The target was the spore protease YyaC from Eubacteriales.

Target sequence: MLKETKVSYFNPETSLASFHFIHTLKSCYKECFSLNKHLVILCIGSDRVIGDCLGPLVGHKLSSLLKSSDITIYGTLNNPVHAKNLNTTIKKIRATIRNPYIIALDSSLGTNSHVGCVTLGKGSLSPGIGTGKSLPQVGDIYITGIVNESGINNIATLQTTHLNTVMRLADFISSGLYMSVRPSKAR

Starting minibinder: MTLLEMMKELLDLHDDNDAGLEDALEELRPLFKRPENALARIRRFQRQMKRTIRQQQAEGKSDEEILDSLQDLYERFVAEVERDDAAAQ

The predicted pose of the binder on its target:
Amino acid sequence: MLKETKVSYFNPETSLASFHFIHTLKSCYKECFSLNKHLVILCIGSDRVIGDCLGPLVGHKLSSLLKSSDITIYGTLNNPVHAKNLNTTIKKIRATIRNPYIIALDSSLGTNSHVGCVTLGKGSLSPGIGTGKSLPQVGDIYITGIVNESGINNIATLQTTHLNTVMRLADFISSGLYMSVRPSKAR
Amino acid sequence: MTLLEMMKELLDLHDDNDAGLEDALEELRPLFKRPENALARIRRFQRQMKRTIRQQQAEGKSDEEILDSLQDLYERFVAEVERDDAAAQ
Repeated sequence: MLKETKVSYFNPETSLASFHFIHTLKSCYKECFSLNKHLVILCIGSDRVIGDCLGPLVGHKLSSLLKSSDITIYGTLNNPVHAKNLNTTIKKIRATIRNPYIIALDSSLGTNSHVGCVTLGKGSLSPGIGTGKSLPQVGDIYITGIVNESGINNIATLQTTHLNTVMRLADFISSGLYMSVRPSKAR
Repeated sequence: MTLLEMMKELLDLHDDNDAGLEDALEELRPLFKRPENALARIRRFQRQMKRTIRQQQAEGKSDEEILDSLQDLYERFVAEVERDDAAAQ
């Protein structure tokens, strides 16, 4: 199967973005459920820098919203998944979940016109915003939130990221993921 | 964003505001292979959403129930667009 290269962008400020995001996620899930895979949401980041806390915030919100579901969530404010434990977490997922379908989520930097937007694509995520570190690729689909503009000093950019930008992205992503996995009403 | 905030935003943007319609066209642009009637189809869809919200609020339905109905409307809208684009070949 050829690797998909198309990336969809979603602007939370537009009126129908949430429905479009949910539709796109459900389209991806058709492959997951046809292969009897177990859905795993892997939220990458830490709460030590505002620009890097999108993942743990989403995981925190989803842990509350998905409390009674069989969906597995890694990466919360209480138990973050970051560069130091990402490899171990990936190994644990593969060892304890027979046939995982992994949604990998991280923050990213991008062009100024895309700050505040969400990306969604098929294929793996290469985590590690602007650090230069080689971290493992992970996921069957990926979601990023573009928290700030990329530039010369990405570490400083992550440190100066506006909290409101991160919170708006976290709300959009968590709400969309929640609605995308709710049981369909059968008639 | 809470489910209630999502619905309030939809209601505010769907009061025949040209800016809200332009935002919807920009967001949905990738769905249309034939753009000549995209605006009219989006307007019809937005009117259907507003009608659904008002009706189900009057029926006392929860925000989650209303959002489920709106997602179903969106899915039907996308399916209609795809069918109509295929039929025009």

Every structure and outcome described here reflects a computational prediction of the interface, and none was measured in a laboratory.

The first design made two swaps in the binder's fourth helix, E64Y and E75Q. Glu64 had formed a salt bridge with target Arg182 and a hydrogen bond with target Tyr178, while Glu75 had hydrogen-bonded to target His23. The calculation strongly disfavored the pair, and the starting sequence remained the working design. The variant could not be placed reliably on the target. The starting interface may have depended on these polar contacts, though neither swap could be blamed alone.

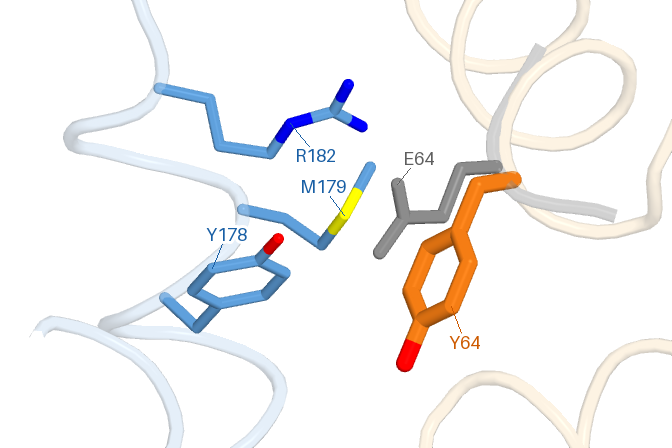
E64Y beside target Tyr178, Met179 and Arg182, with the old side chain in gray, the new one in orange and target residues in blue. Here and below, any dashes link polar atoms that lie close in one sampled model; the discussion ignores those that don't recur across predictions.

The next design combined L13Y in the first helix with E65Y in the fourth. Leu13 had made no lasting contact with the target, and Glu65 had only grazed its Lys185. Predicted binding was essentially unchanged, and neither swap was kept. Tyr13 found no partner, while Tyr65 lay against Arg187, the target's terminal residue, which may have been too mobile to offer much.

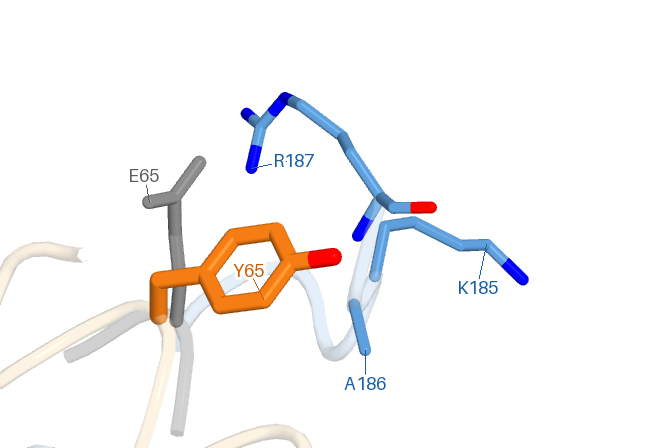
E65Y with target Lys185, Ala186 and Arg187.

E27W and Y74F came next. In the second helix, Glu27 had rested on target Ala17 and hydrogen-bonded to target His20; in the fourth, Tyr74 had covered target Phe19, His20 and His23. The result was a large predicted loss. Trp27 spread over target Tyr9, Phe10, Asn11, Thr14, Ala17 and His20, and Phe74 kept the tyrosine's neighbors, but binder Leu3 left target Met179. The bulky indole may have disturbed the binder's seating, or the missing tyrosine hydroxyl may have mattered.

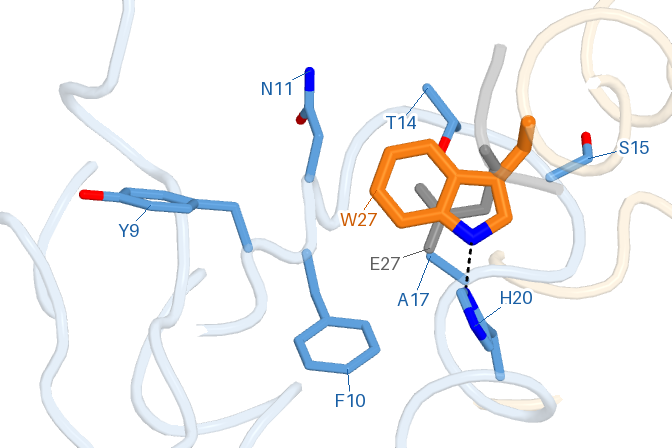
E27W among target Tyr9, Phe10, Asn11, Thr14, Ala17 and His20.

The single swap F45Y added a hydroxyl to a ring in the third helix that had leaned on target Leu16. This design was expected to be a far weaker binder and was set aside. No dependable bound arrangement emerged. A plausible reading was that the greasy space beside the leucine had neither room nor a hydrogen-bond partner for a hydroxyl.

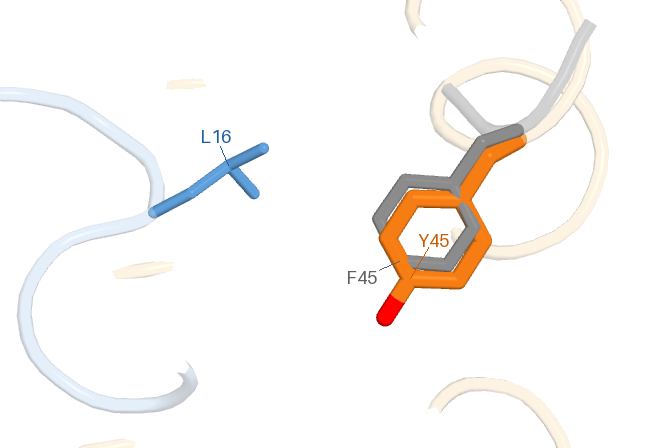
F45Y near target Leu16, with the variant laid onto the earlier design's pose.

M7Q and L13R replaced two hydrophobic residues of the first helix, neither in regular touch with the target. The calculation favored this design, which became the working design. Gln7 hydrogen-bonded to the backbone of target Ser15 and met target Phe19, and Arg13 formed a salt bridge with target Glu13. Binder Leu3 and Val78 lost touch with target Met179 and His23, respectively. Giving idle positions polar partners probably outweighed those losses, although the share of each swap was unresolved.

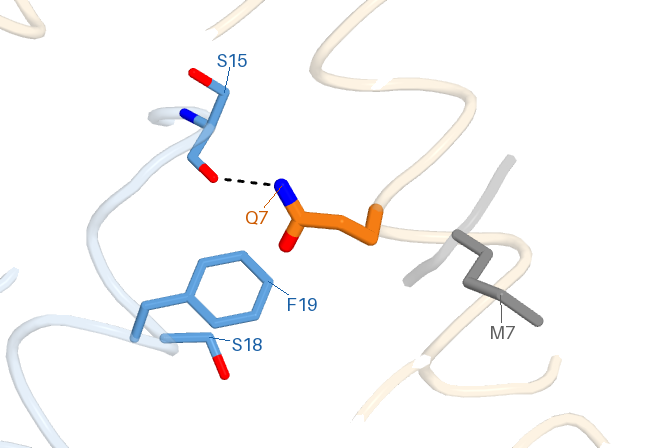
M7Q with target Ser15, Ser18 and Phe19.

E64D shortened the binder's acidic side chain that had engaged target Tyr178 and Arg182. The predicted effect was neutral, so Glu64 stayed. Aspartate preserved both the hydrogen bond and the salt bridge, suggesting that a carboxylate could reach these partners from either length of chain.

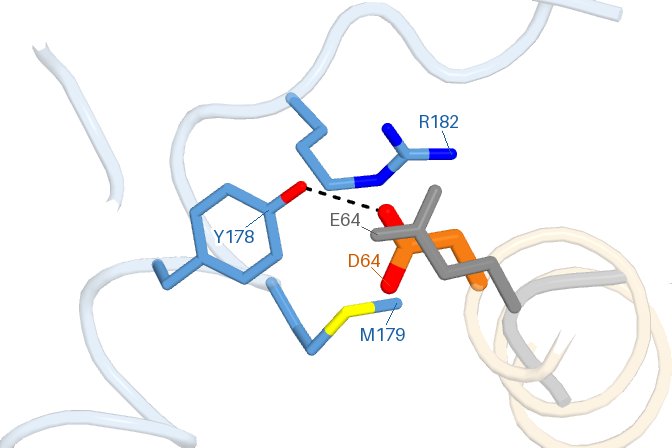
E64D beside target Tyr178, Met179 and Arg182.

R34N altered a binder loop, where the arginine had had no consistent target partner. The predicted effect was strongly negative, and Arg34 was retained. The variant had no trustworthy placement, and interface contacts did not explain why. The arginine may have supported the binder's own fold.

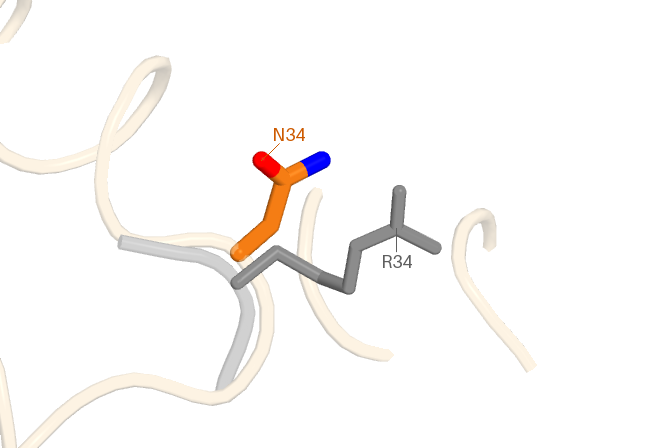
R34N with the variant laid onto the earlier design's pose and no target residue near enough to draw.

Q46N and Q71N each trimmed an amide side chain by one carbon. Gln46, in the third helix, had hydrogen-bonded to target Ser15; Gln71, in the fourth, had touched target Phe19 and Ile22 and hydrogen-bonded to the backbone of that phenylalanine. The calculation showed no real preference, and both glutamines stayed. Asn46 kept its bond, whereas Asn71 merely rested against target Phe19. New contacts elsewhere may have compensated, including a hydrogen bond from binder Glu27 to target Thr14.

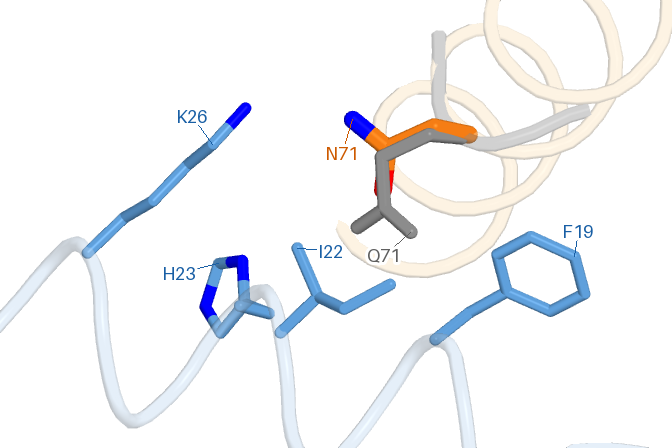
Q71N with target Phe19, Ile22, His23 and Lys26.

F45L returned to the binder's phenylalanine against target Leu16. It brought a predicted gain and joined Gln7 and Arg13 in the working design. Leu45 touched the same leucine, and binder Val78 regained target His23. Taken with the tyrosine result, this suggested that a smaller, wholly nonpolar side chain let the helices settle more comfortably around target Leu16.

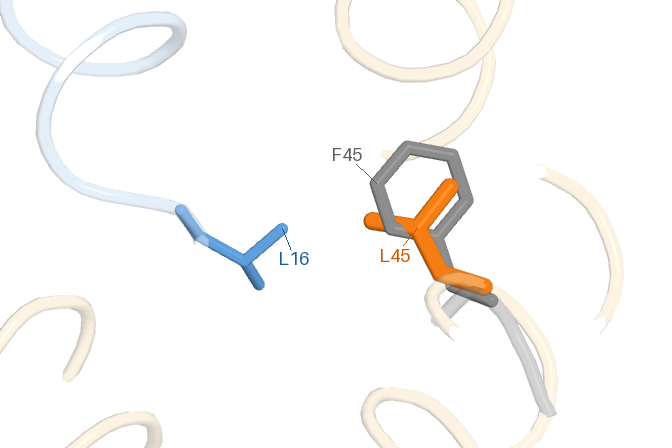
F45L next to target Leu16.

Another design paired L3F with E27K. Leu3, in the first helix, had lain against target Ser175 and Met179, while Glu27 had touched target Ala17 and hydrogen-bonded to the target's His20 and Asn11 backbone. Neither gain nor loss was predicted, and the working design stood. Phe3 additionally reached target Ser18, but Lys27 only brushed target Ser8 and Tyr9. Binder Gln7 moved its hydrogen bond to target Ser18, and binder Tyr74 gained one to target His20, so rearranged contacts may have offset those surrendered.

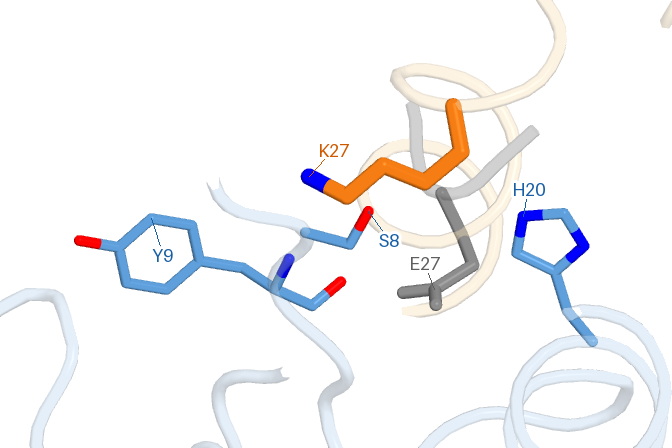
E27K with target Ser8, Tyr9 and His20, the old binder laid onto the new pose.

A24V and E65Q followed. Ala24, in the second helix, had scarcely reached target Leu16, and Glu65 had no stable contact at this stage. The design was expected to be a stronger binder, and both swaps were carried forward. Valine fitted against target Thr14 and Leu16, and glutamine against target Lys185. Binder Tyr74 also reached target Leu16, while binder Glu27 traded its hydrogen bond with target His20 for one with target Thr14. Fuller enclosure of the leucine was a likely benefit, though Gln65 could also have contributed.

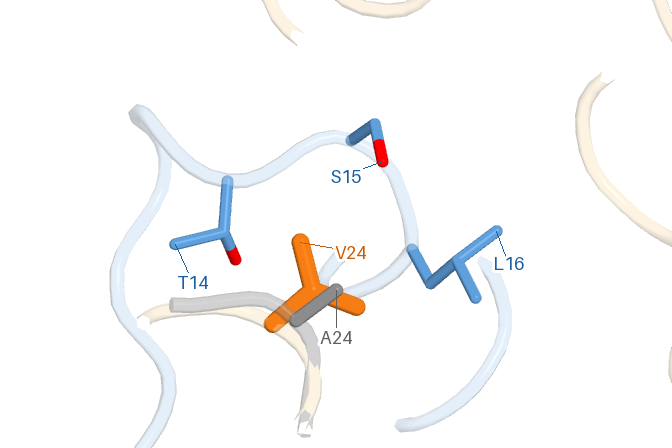
A24V beside target Thr14, Ser15 and Leu16.

L10I was then combined with the reversal V24A. Leu10, in the first helix, had contacted target Glu13 and Ser15, and Val24 had contacted target Thr14 and Leu16. The calculation disfavored the combination, so both residues were retained. Ile10 kept the leucine's partners and added target Thr14, but Ala24 made no sustained contact, and binder His14 parted from target Ser15. This fitted the idea that valine filled a useful space, without excluding a cost from the β-branched isoleucine.

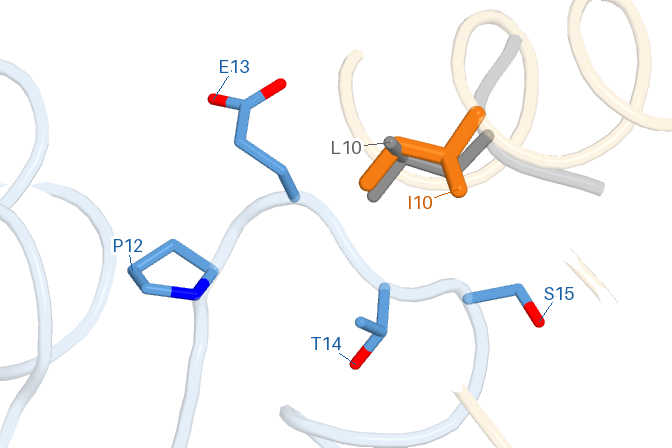
L10I with target Pro12, Glu13, Thr14 and Ser15.

R13K exchanged one positive residue for another where the binder's arginine had paired with target Glu13. Expected binding stayed about level, and Arg13 remained. Lysine made only glancing contact with the glutamate, which implied that the salt bridge was not essential and hinted that Gln7 had mattered more in the earlier predicted gain.

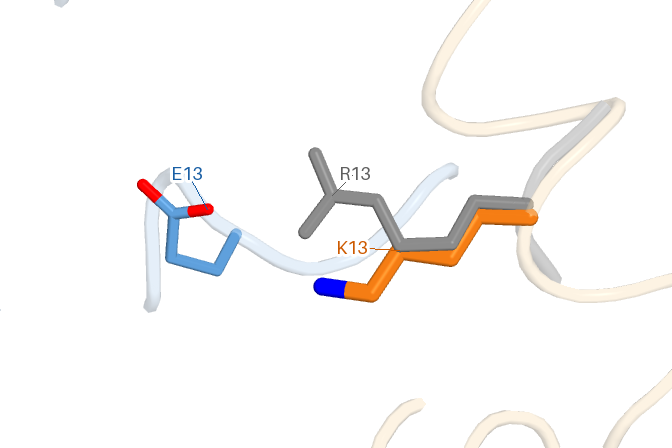
R13K near target Glu13.

E64D was revisited alongside Q71R. By now Glu64 had salt bridges to target Arg182 and Lys185 as well as its bond to target Tyr178, and Gln71 still held target Phe19 and Ile22. A large loss was predicted, and the swaps were dropped. Arg71 lay against target Met179 and Arg182, close to the positive charges of that arginine and target Lys26. The binder shifted, Asp64 hardly reached its partners, and binder Leu28 came off target Leu16. Since E64D alone had been neutral in an earlier background, repulsion involving Arg71 was the likelier cause.

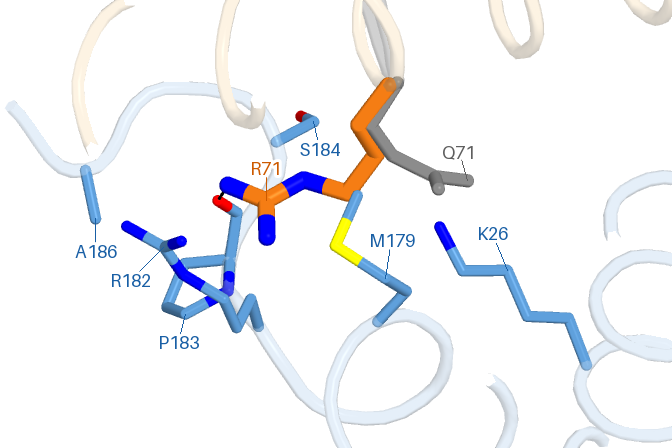
Q71R with target Lys26, Met179 and Arg182, the old binder laid onto the new pose.

E64Y was paired with E75S, replacing the glutamate bound to target Tyr178, Arg182 and Lys185 and the one bound to target His23. The predicted effect was negligible, leaving the working design as it was. Tyr64 lay across target Tyr178, Met179 and Arg182, while Ser75 fell almost out of reach of the histidine. Aromatic packing may have stood in for charge pairing. The contrast with the first design could have reflected either the different residue at position 75 or an interface now better supported elsewhere.

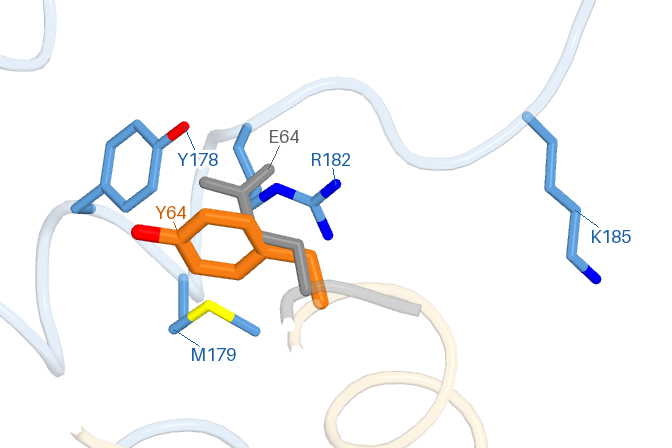
E64Y among target Tyr178, Met179, Arg182 and Lys185.

The best design overall carried M7Q, L13R, A24V, F45L and E65Q. The calculation strongly favored it over the start and modelled its interface with confidence.

Final minibinder: MTLLEMQKELLDRHDDNDAGLEDVLEELRPLFKRPENALARIRRLQRQMKRTIRQQQAEGKSDEQILDSLQDLYERFVAEVERDDAAAQ

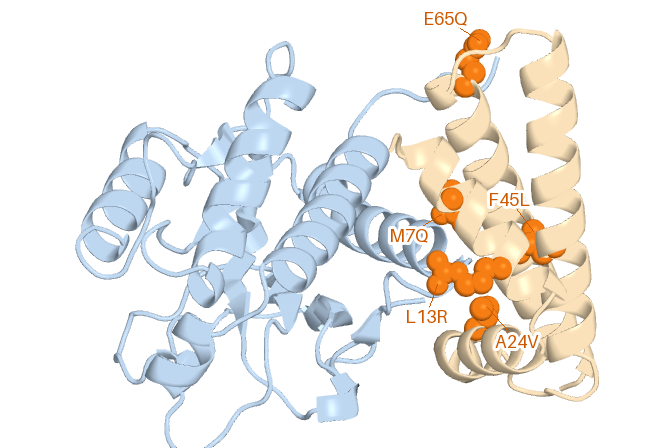
The whole final complex, with the target in pale blue, the binder in pale orange and side chains that differ from the start as orange spheres.

The predictions favored a binder that enclosed target Leu16 and Phe19 in well-fitted hydrophobic side chains. Binder Val24, Leu28 and Leu45 met the leucine, Leu70 met the phenylalanine, and Met49 and Tyr74 spanned both. Leucine was preferred to an aromatic ring at position 45, and valine probably to alanine at 24. Around this core, the favored design used neutral amides at 7, 46 and 71 to hydrogen-bond with target Ser15 and the backbone of target Phe19. Acidic residues at 64 and 68 faced target Arg182, although binder positions 13, 27, 64 and 75 each tolerated some substitution in at least one setting.

The calculations argued against tyrosine at binder position 45 and asparagine in place of the loop's Arg34. With less certainty, because the swaps came in pairs, they also argued against tryptophan at 27 together with phenylalanine at 74, and against a positive charge at 71, near the target's Lys26 and Arg182.